**Scientist:** The target is an immunity protein 35 domain-containing protein.

Target sequence: MMSDFLMATSGESLELLEAIADEMVSQFSLARAEAVARINDHWRGQDLSSENEVILHEDEYYWALWIYYGGKVRDWNPGADRSAWVPRSTPSRDSGCWTIEVD

Starting minibinder: NRHLTLEDVRELVAEARENPGQSDELLDRLAEMIREKAPDLTDRQIDAFVAILLRRVYDEEEYGDRAPEAFYEIVKLHLGQ

The two are predicted to dock like this:
């Protein structure tokens, strides 16, 4: 079974990573390939397979914002106006983070 | 060595409240404060704890004055305290 994520995962952390990608697609209008690349850029090489993995204490909405804005989230309310915020740069296409093929 | 007390958590919350913009300096300082008390955590785990802490601090509607206790409960679950 191959994963598009560059981290070791459990069933629970994989479900969370998939949910984060879905949230990034929905909230930020990203192609899923880019959402996955941003998650990989954030956590690549990490071991997220523990049943006590700390990231499991937060939901996909929160992690999507944290990853997309590089930890510079000034307002967590779902209705916040974020039009002036600058997201973290899109990962370079040759970084190895892009595990999903783009046609 | 792996002991974040509630008092330590209150110091973290106070630091975050003094610097509400979530600057790179704040993130680094919170990470250093956690690393000092829990040196066995990896940098990735510390960064995750910083993120979790800041949600508790900035979501005043959900947590308010209970932010320290809310974060401390997560600490207890993960550090085996």
């Amino acid at each position: 079974m191959m994963s598009d994520f560059l981290m070791a995962t459990s069933g629970e952390s994989l479900e969370l990573l998939e949910a984060i990608a879905d949230e990034m697609v929905s909230q930020f209008s990203l192609a899923r390939a880019e959402a996955v690349a941003r998650i990989n850029d954030h956590w690549r090489g990490q071991d997220l397979s523990s049943e006590n993995e700390v990231i499991l204490h937060e939901d996909e909405y929160y992690w999507a914002l944290w990853i997309y804005y590089g930890g510079k989230v000034r307002d967590w309310n779902p209705g916040a106006d974020r039009s002036a915020w600058v997201p973290r740069s899109t990962p370079s296409r040759d970084s190895g983070c892009w595990t999903i093929e783009v046609d | 060595n792996r002991h974040l007390t509630l008092e330590d958590v209150r110091e973290l919350v106070a630091e975050a409240r003094e610097n509400p913009g979530q600057s790179d300096e704040l993130l680094d300082r919170l990470a250093e404060m956690i690393r000092e008390k829990a040196p066995d955590l990896t940098d990735r785990q510390i960064d995750a704890f910083v993120a979790i802490l800041l949600r508790r601090v900035y979501d005043e509607e959900e947590y308010g004055d209970r932010a320290p206790e809310a974060f401390y409960e997560i600490v207890k679950l993960h550090l085996g305290q």

**Colleague:** All structures and shifts in binding here are predictions, not measurements.

**Scientist:** Is changing the binder's alanine 48 to glutamine and alanine 51 to serine a gain, a loss or neutral?

**Colleague:** A large predicted loss. Ala51, in binder helix 3, originally rests against target Trp63 and Trp66, while Ala48 grazes Trp63. Larger, polar groups may suit this aromatic surface poorly, though the variant cannot be placed reliably.

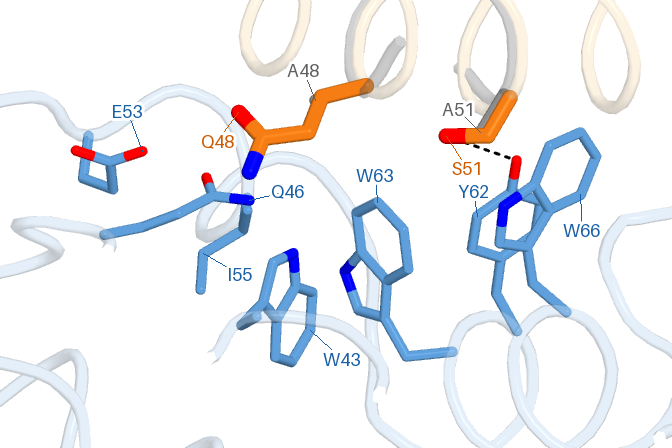
Alanine 48 to glutamine and alanine 51 to serine near target Trp63 and Trp66, with old side chains gray, new ones orange and target residues blue. Here and below, any dashes link polar atoms that lie close in one sampled model; some don't hold up in repeat predictions, and the text doesn't count them.

**Scientist:** Does changing phenylalanine 49 to serine and alanine 51 to threonine disrupt association?

**Colleague:** Yes, severely in the prediction, leaving no dependable pose. Serine probably cannot replace the ring lying against target Val54, and threonine may crowd the target's tryptophans.

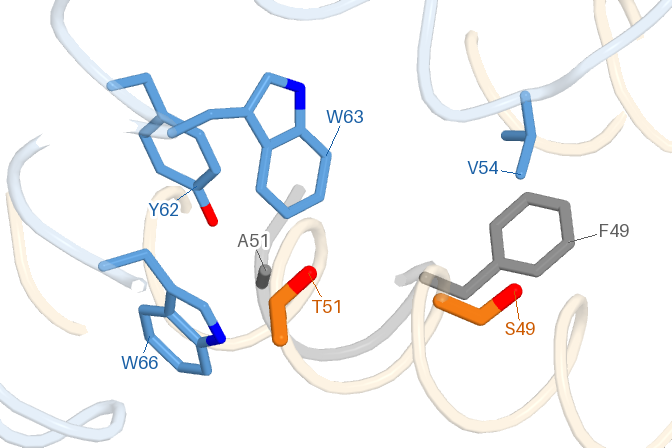
Phenylalanine 49 to serine and alanine 51 to threonine, with target Val54, Trp63 and Trp66.

**Scientist:** With glutamine 22 to methionine, isoleucine 52 to phenylalanine and isoleucine 74 to glutamine, is binding tighter or looser?

**Colleague:** Much looser, as modelled. Binder Gln22 normally hydrogen-bonds to the backbone of target Gly71 and Val73, which methionine's side chain cannot do, and Ile74 leans on target His57. The new arrangement is uncertain, as is the culprit.

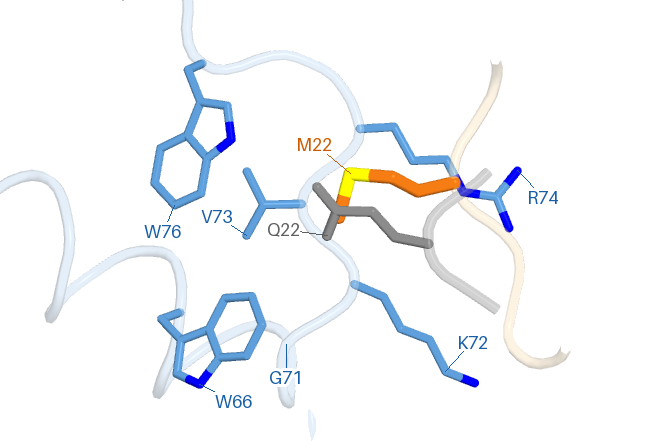
Glutamine 22 to methionine, with target Gly71 and Val73.

**Scientist:** Following glutamine 45 to leucine and arginine 55 to tryptophan, how does the binder compare with the running best?

**Colleague:** It is predicted to bind far worse. No trustworthy pose emerges, but uncharged tryptophan cannot keep arginine's salt bridge to target Glu58. The starting design remains the running best.

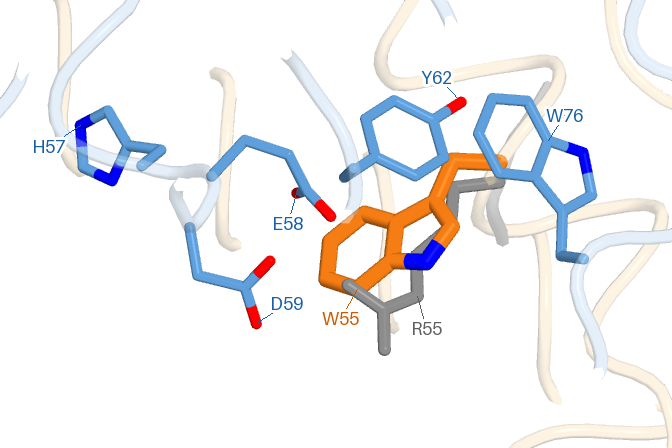
Arginine 55 to tryptophan, overlaid on the earlier pose near target Glu58 and Tyr62.

**Scientist:** How's binding affected by arginine 44 to valine and tyrosine 58 to lysine?

**Colleague:** Positively, by prediction, so both carry forward. Val44 still touches target Gln46 but gives up arginine's other contacts, including a salt bridge to target Glu53. Lys58 settles against target Trp76, which tyrosine only brushed. Binder Asp47 gains hydrogen bonds to target His42 and Trp66, so helix 3 may sit better overall.

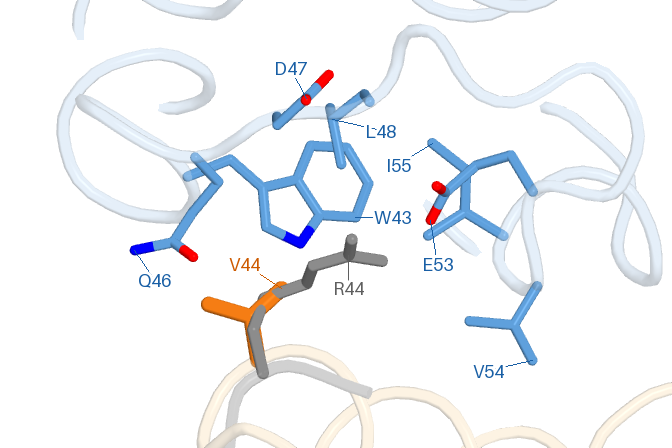
Arginine 44 to valine, with target Trp43, Gln46 and Glu53.

**Scientist:** Gain, loss or neutral for valine 50 to isoleucine, arginine 55 to tyrosine and isoleucine 74 to arginine?

**Colleague:** A large computed loss. Ile50 retains contact with target Trp66, while Tyr55 trades salt bridges to target Glu58 and Asp59 for aromatic packing. Arg74 forms its own bridge to that glutamate, apparently without compensating.

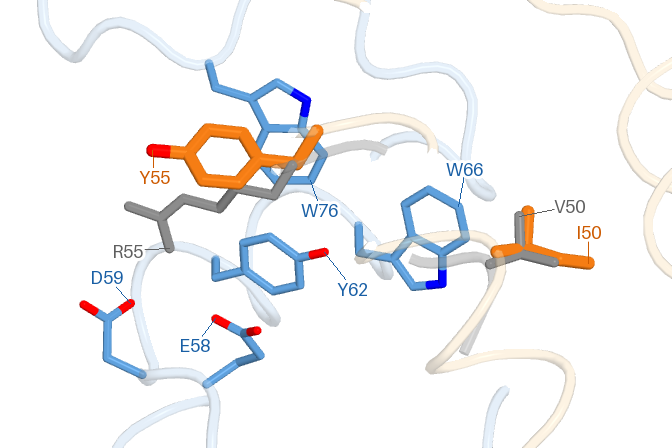
Valine 50 to isoleucine and arginine 55 to tyrosine, with target Glu58, Asp59 and Trp66.

**Scientist:** Do aspartate 24 to alanine and leucine 27 to glutamine disrupt association?

**Colleague:** Yes, predicted association falls sharply. Ala24 loses the salt bridge to target Lys72. Gln27 adds a hydrogen bond to target Gly71, but binder Gln22 loses its bonds to that stretch of backbone, plausibly loosening this edge.

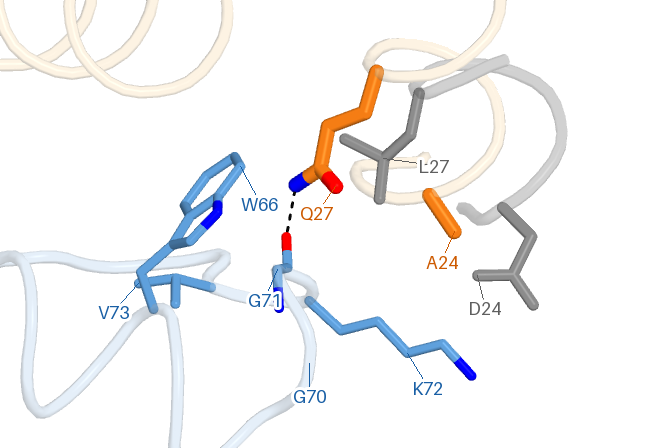
Aspartate 24 to alanine and leucine 27 to glutamine, with target Gly71 and Lys72.

**Scientist:** Would arginine 55 to isoleucine and arginine 56 to leucine make binding tighter or looser?

**Colleague:** Looser, in the prediction. Both arginines pair with target Glu58. Ile55 preserves packing without the charge, and Leu56 makes no lasting contact, suggesting that hydrophobic groups are poor substitutes beside this acidic patch.

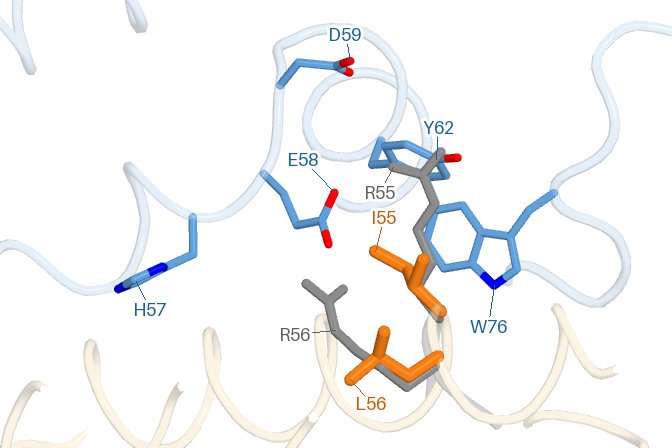
Arginine 55 to isoleucine and arginine 56 to leucine, with target Glu58 and Asp59.

**Scientist:** After alanine 16 to isoleucine and serine 23 to threonine, how does the binder compare?

**Colleague:** It is expected to bind better and becomes the running best. Position 16 stays off the target and Thr23 only skims target Arg74, so direct contacts explain little. Nearby, binder Asp24 switches its salt bridge from target Lys72 to Arg74, binder Leu54 meets that arginine too, and binder Gln22 releases the target backbone.

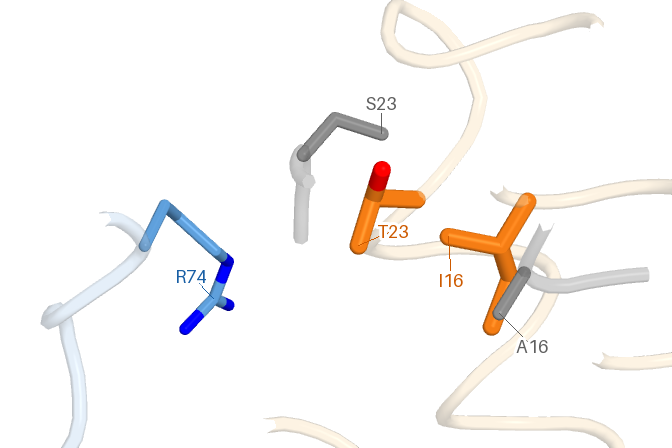
Alanine 16 to isoleucine and serine 23 to threonine, with target Arg74 and the old binder overlaid on the new pose.

**Scientist:** How's binding affected by phenylalanine 49 to tyrosine, leucine 53 to phenylalanine and leucine 77 to glutamate?

**Colleague:** Positively, as computed, and all three are kept. Tyr49 holds a ring against target Val54, and Phe53, like leucine, has no stable target contact. Position 77 goes from grazing target His57 to resting on Asn52, while binder Ile52 gains target Trp63. The round doesn't isolate which change helps.

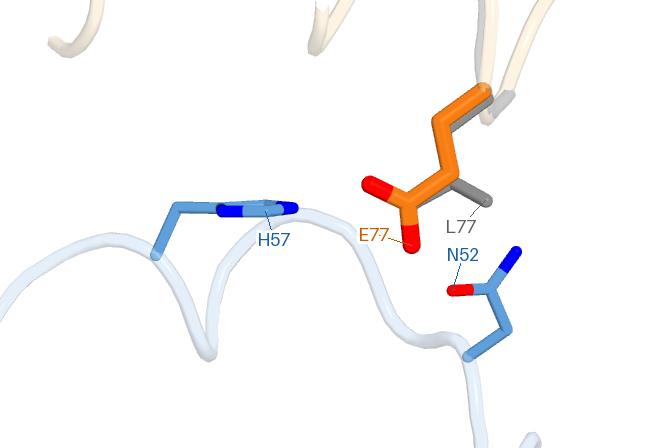
Leucine 77 to glutamate, with target Asn52 and His57.

**Scientist:** How would you label arginine 56 to lysine with histidine 78 to arginine?

**Colleague:** A predicted loss. Lys56 keeps the bridge to target Glu58 but drops the hydrogen bond to target His57's backbone. Binder His78 nestles among target Asn52, Val54 and His57, making hydrogen bonds there. Arginine hardly engages that site, perhaps because it suits a compact ring.

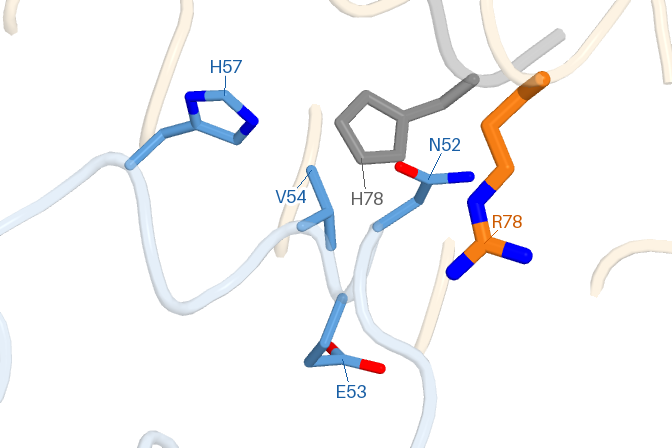
Histidine 78 to arginine, with target Asn52, Val54 and His57.

**Scientist:** Do isoleucine 52 to methionine and leucine 54 to phenylalanine disrupt association?

**Colleague:** Yes, modelled association weakens. Met52 leaves target Trp63 for His57 and Glu58, whereas Phe54 keeps leucine's partners, target Arg74 and Trp76. Isoleucine's branched shape may fit better, though binder Glu77 also loses target Asn52.

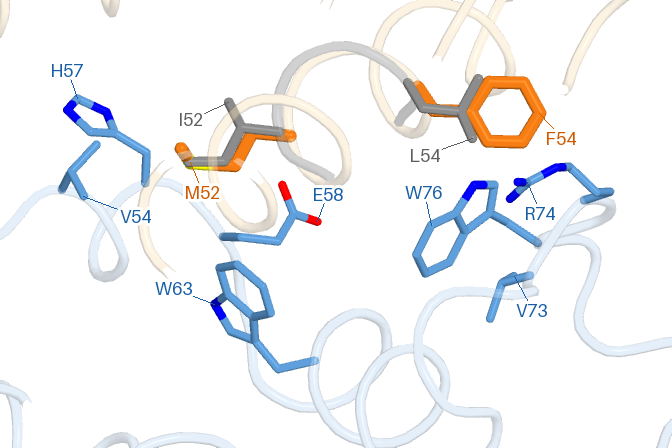
Isoleucine 52 to methionine and leucine 54 to phenylalanine, with target Trp63, Arg74 and Trp76.

**Scientist:** Is binding tighter or looser after changing alanine 51, leucine 54 and histidine 78 all to tryptophan?

**Colleague:** Far looser, by prediction. Trp51 reaches more of the target's aromatic surface than alanine does, and Trp54 hydrogen-bonds to target Arg74's backbone. Yet binder Asp47 loses target Trp66, and Trp78 forfeits histidine's hydrogen bonds. The bulk may pry neighbouring contacts apart.

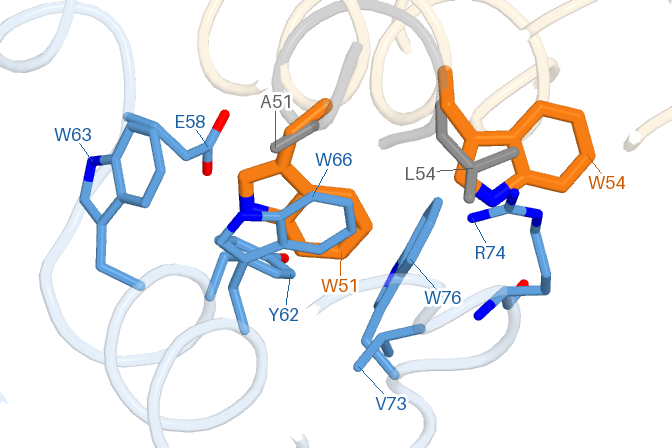
Alanine 51 to tryptophan and leucine 54 to tryptophan, with target Trp63, Trp66 and Arg74.

**Scientist:** Following isoleucine 52 to alanine and lysine 58 to arginine, how does the binder compare?

**Colleague:** Its predicted binding is much worse. Ala52 loses isoleucine's hold on target Val54 and Trp63, probably leaving a gap. Arg58 brings its positive charge close to target Arg74, which lysine only brushed, so repulsion may contribute.

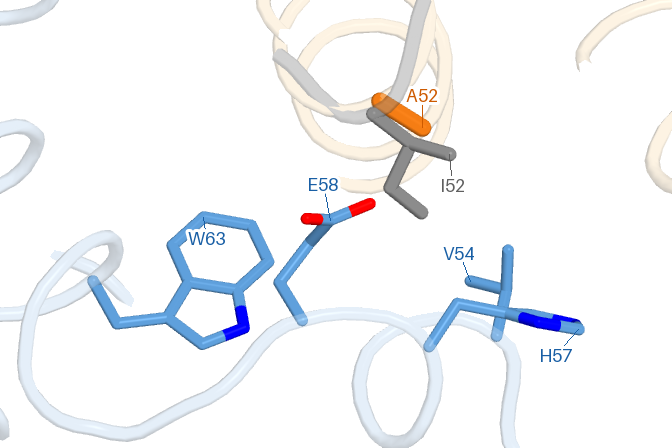
Isoleucine 52 to alanine, with target Val54 and Trp63.

**Scientist:** How's binding affected by alanine 48 to aspartate and tyrosine 49 to leucine?

**Colleague:** Very negatively, as modelled. Leu49 still meets target Val54, and Asp48 gains a hydrogen bond to target Trp43, but burying a charge against target Trp63 is probably costly. Binder Asp47 and His78 also lose hydrogen bonds to target Trp66 and Asn52, respectively.

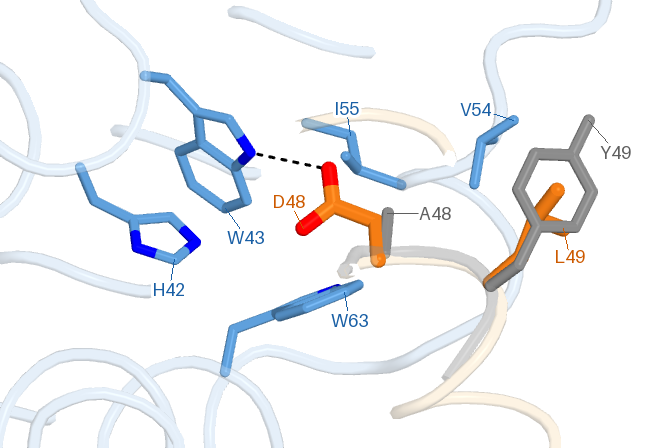
Alanine 48 to aspartate and tyrosine 49 to leucine, with target Trp43, Val54 and Trp63.

**Scientist:** Is valine 44 to tryptophan with arginine 56 to lysine a gain, a loss or neutral?

**Colleague:** A large predicted loss. Trp44 extends beyond target Gln46 to Trp43 and Leu48, but Lys56 loses arginine's bonds to both target His57 and Glu58. The added packing apparently doesn't compensate, though either change could be responsible.

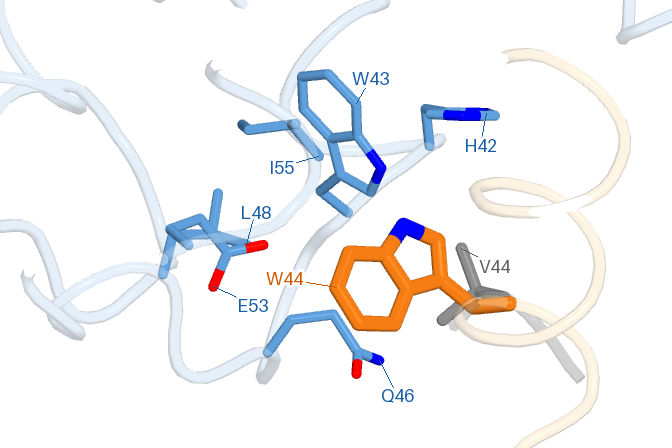
Valine 44 to tryptophan, with target Trp43, Gln46 and Leu48.

**Scientist:** Which design is best overall?

**Colleague:** The one carrying Ile16, Thr23, Val44, Tyr49, Phe53, Lys58 and Glu77. It is predicted to bind far better than the start, with a confidently modelled interface.

Its sequence: NRHLTLEDVRELVAEIRENPGQTDELLDRLAEMIREKAPDLTDVQIDAYVAIFLRRVKDEEEYGDRAPEAFYEIVKEHLGQ

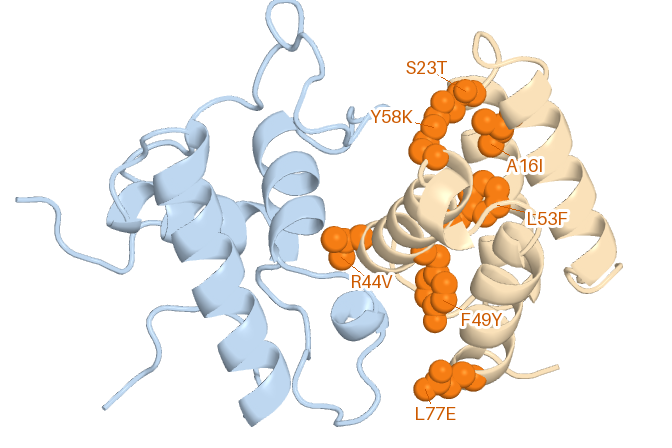
The whole final complex, with the target pale blue, the binder pale orange and side chains differing from the start as orange spheres.

**Scientist:** What does this target want from a binder?

**Colleague:** The predictions favor a closely fitted helix 3, with small alanines at 48 and 51 beside the target's tryptophans and Asp47 bonding to target Trp66. They favor an aromatic ring at binder position 49 and isoleucine at 52 against target Val54, and arginines at 55 and 56 facing target Glu58. On the flanks, binder Asp24 and Leu54 engage target Arg74, while binder Ile74, Glu77 and His78 cover the site around target Asn52 and His57.

They disfavor bulk or polarity at those alanines, replacing those arginines or His78, and crowding target Arg74 with positive charge. Because the changes come in groups, each preference is an inference, but extra contact at one position repeatedly fails to pay when established polar bonds are lost.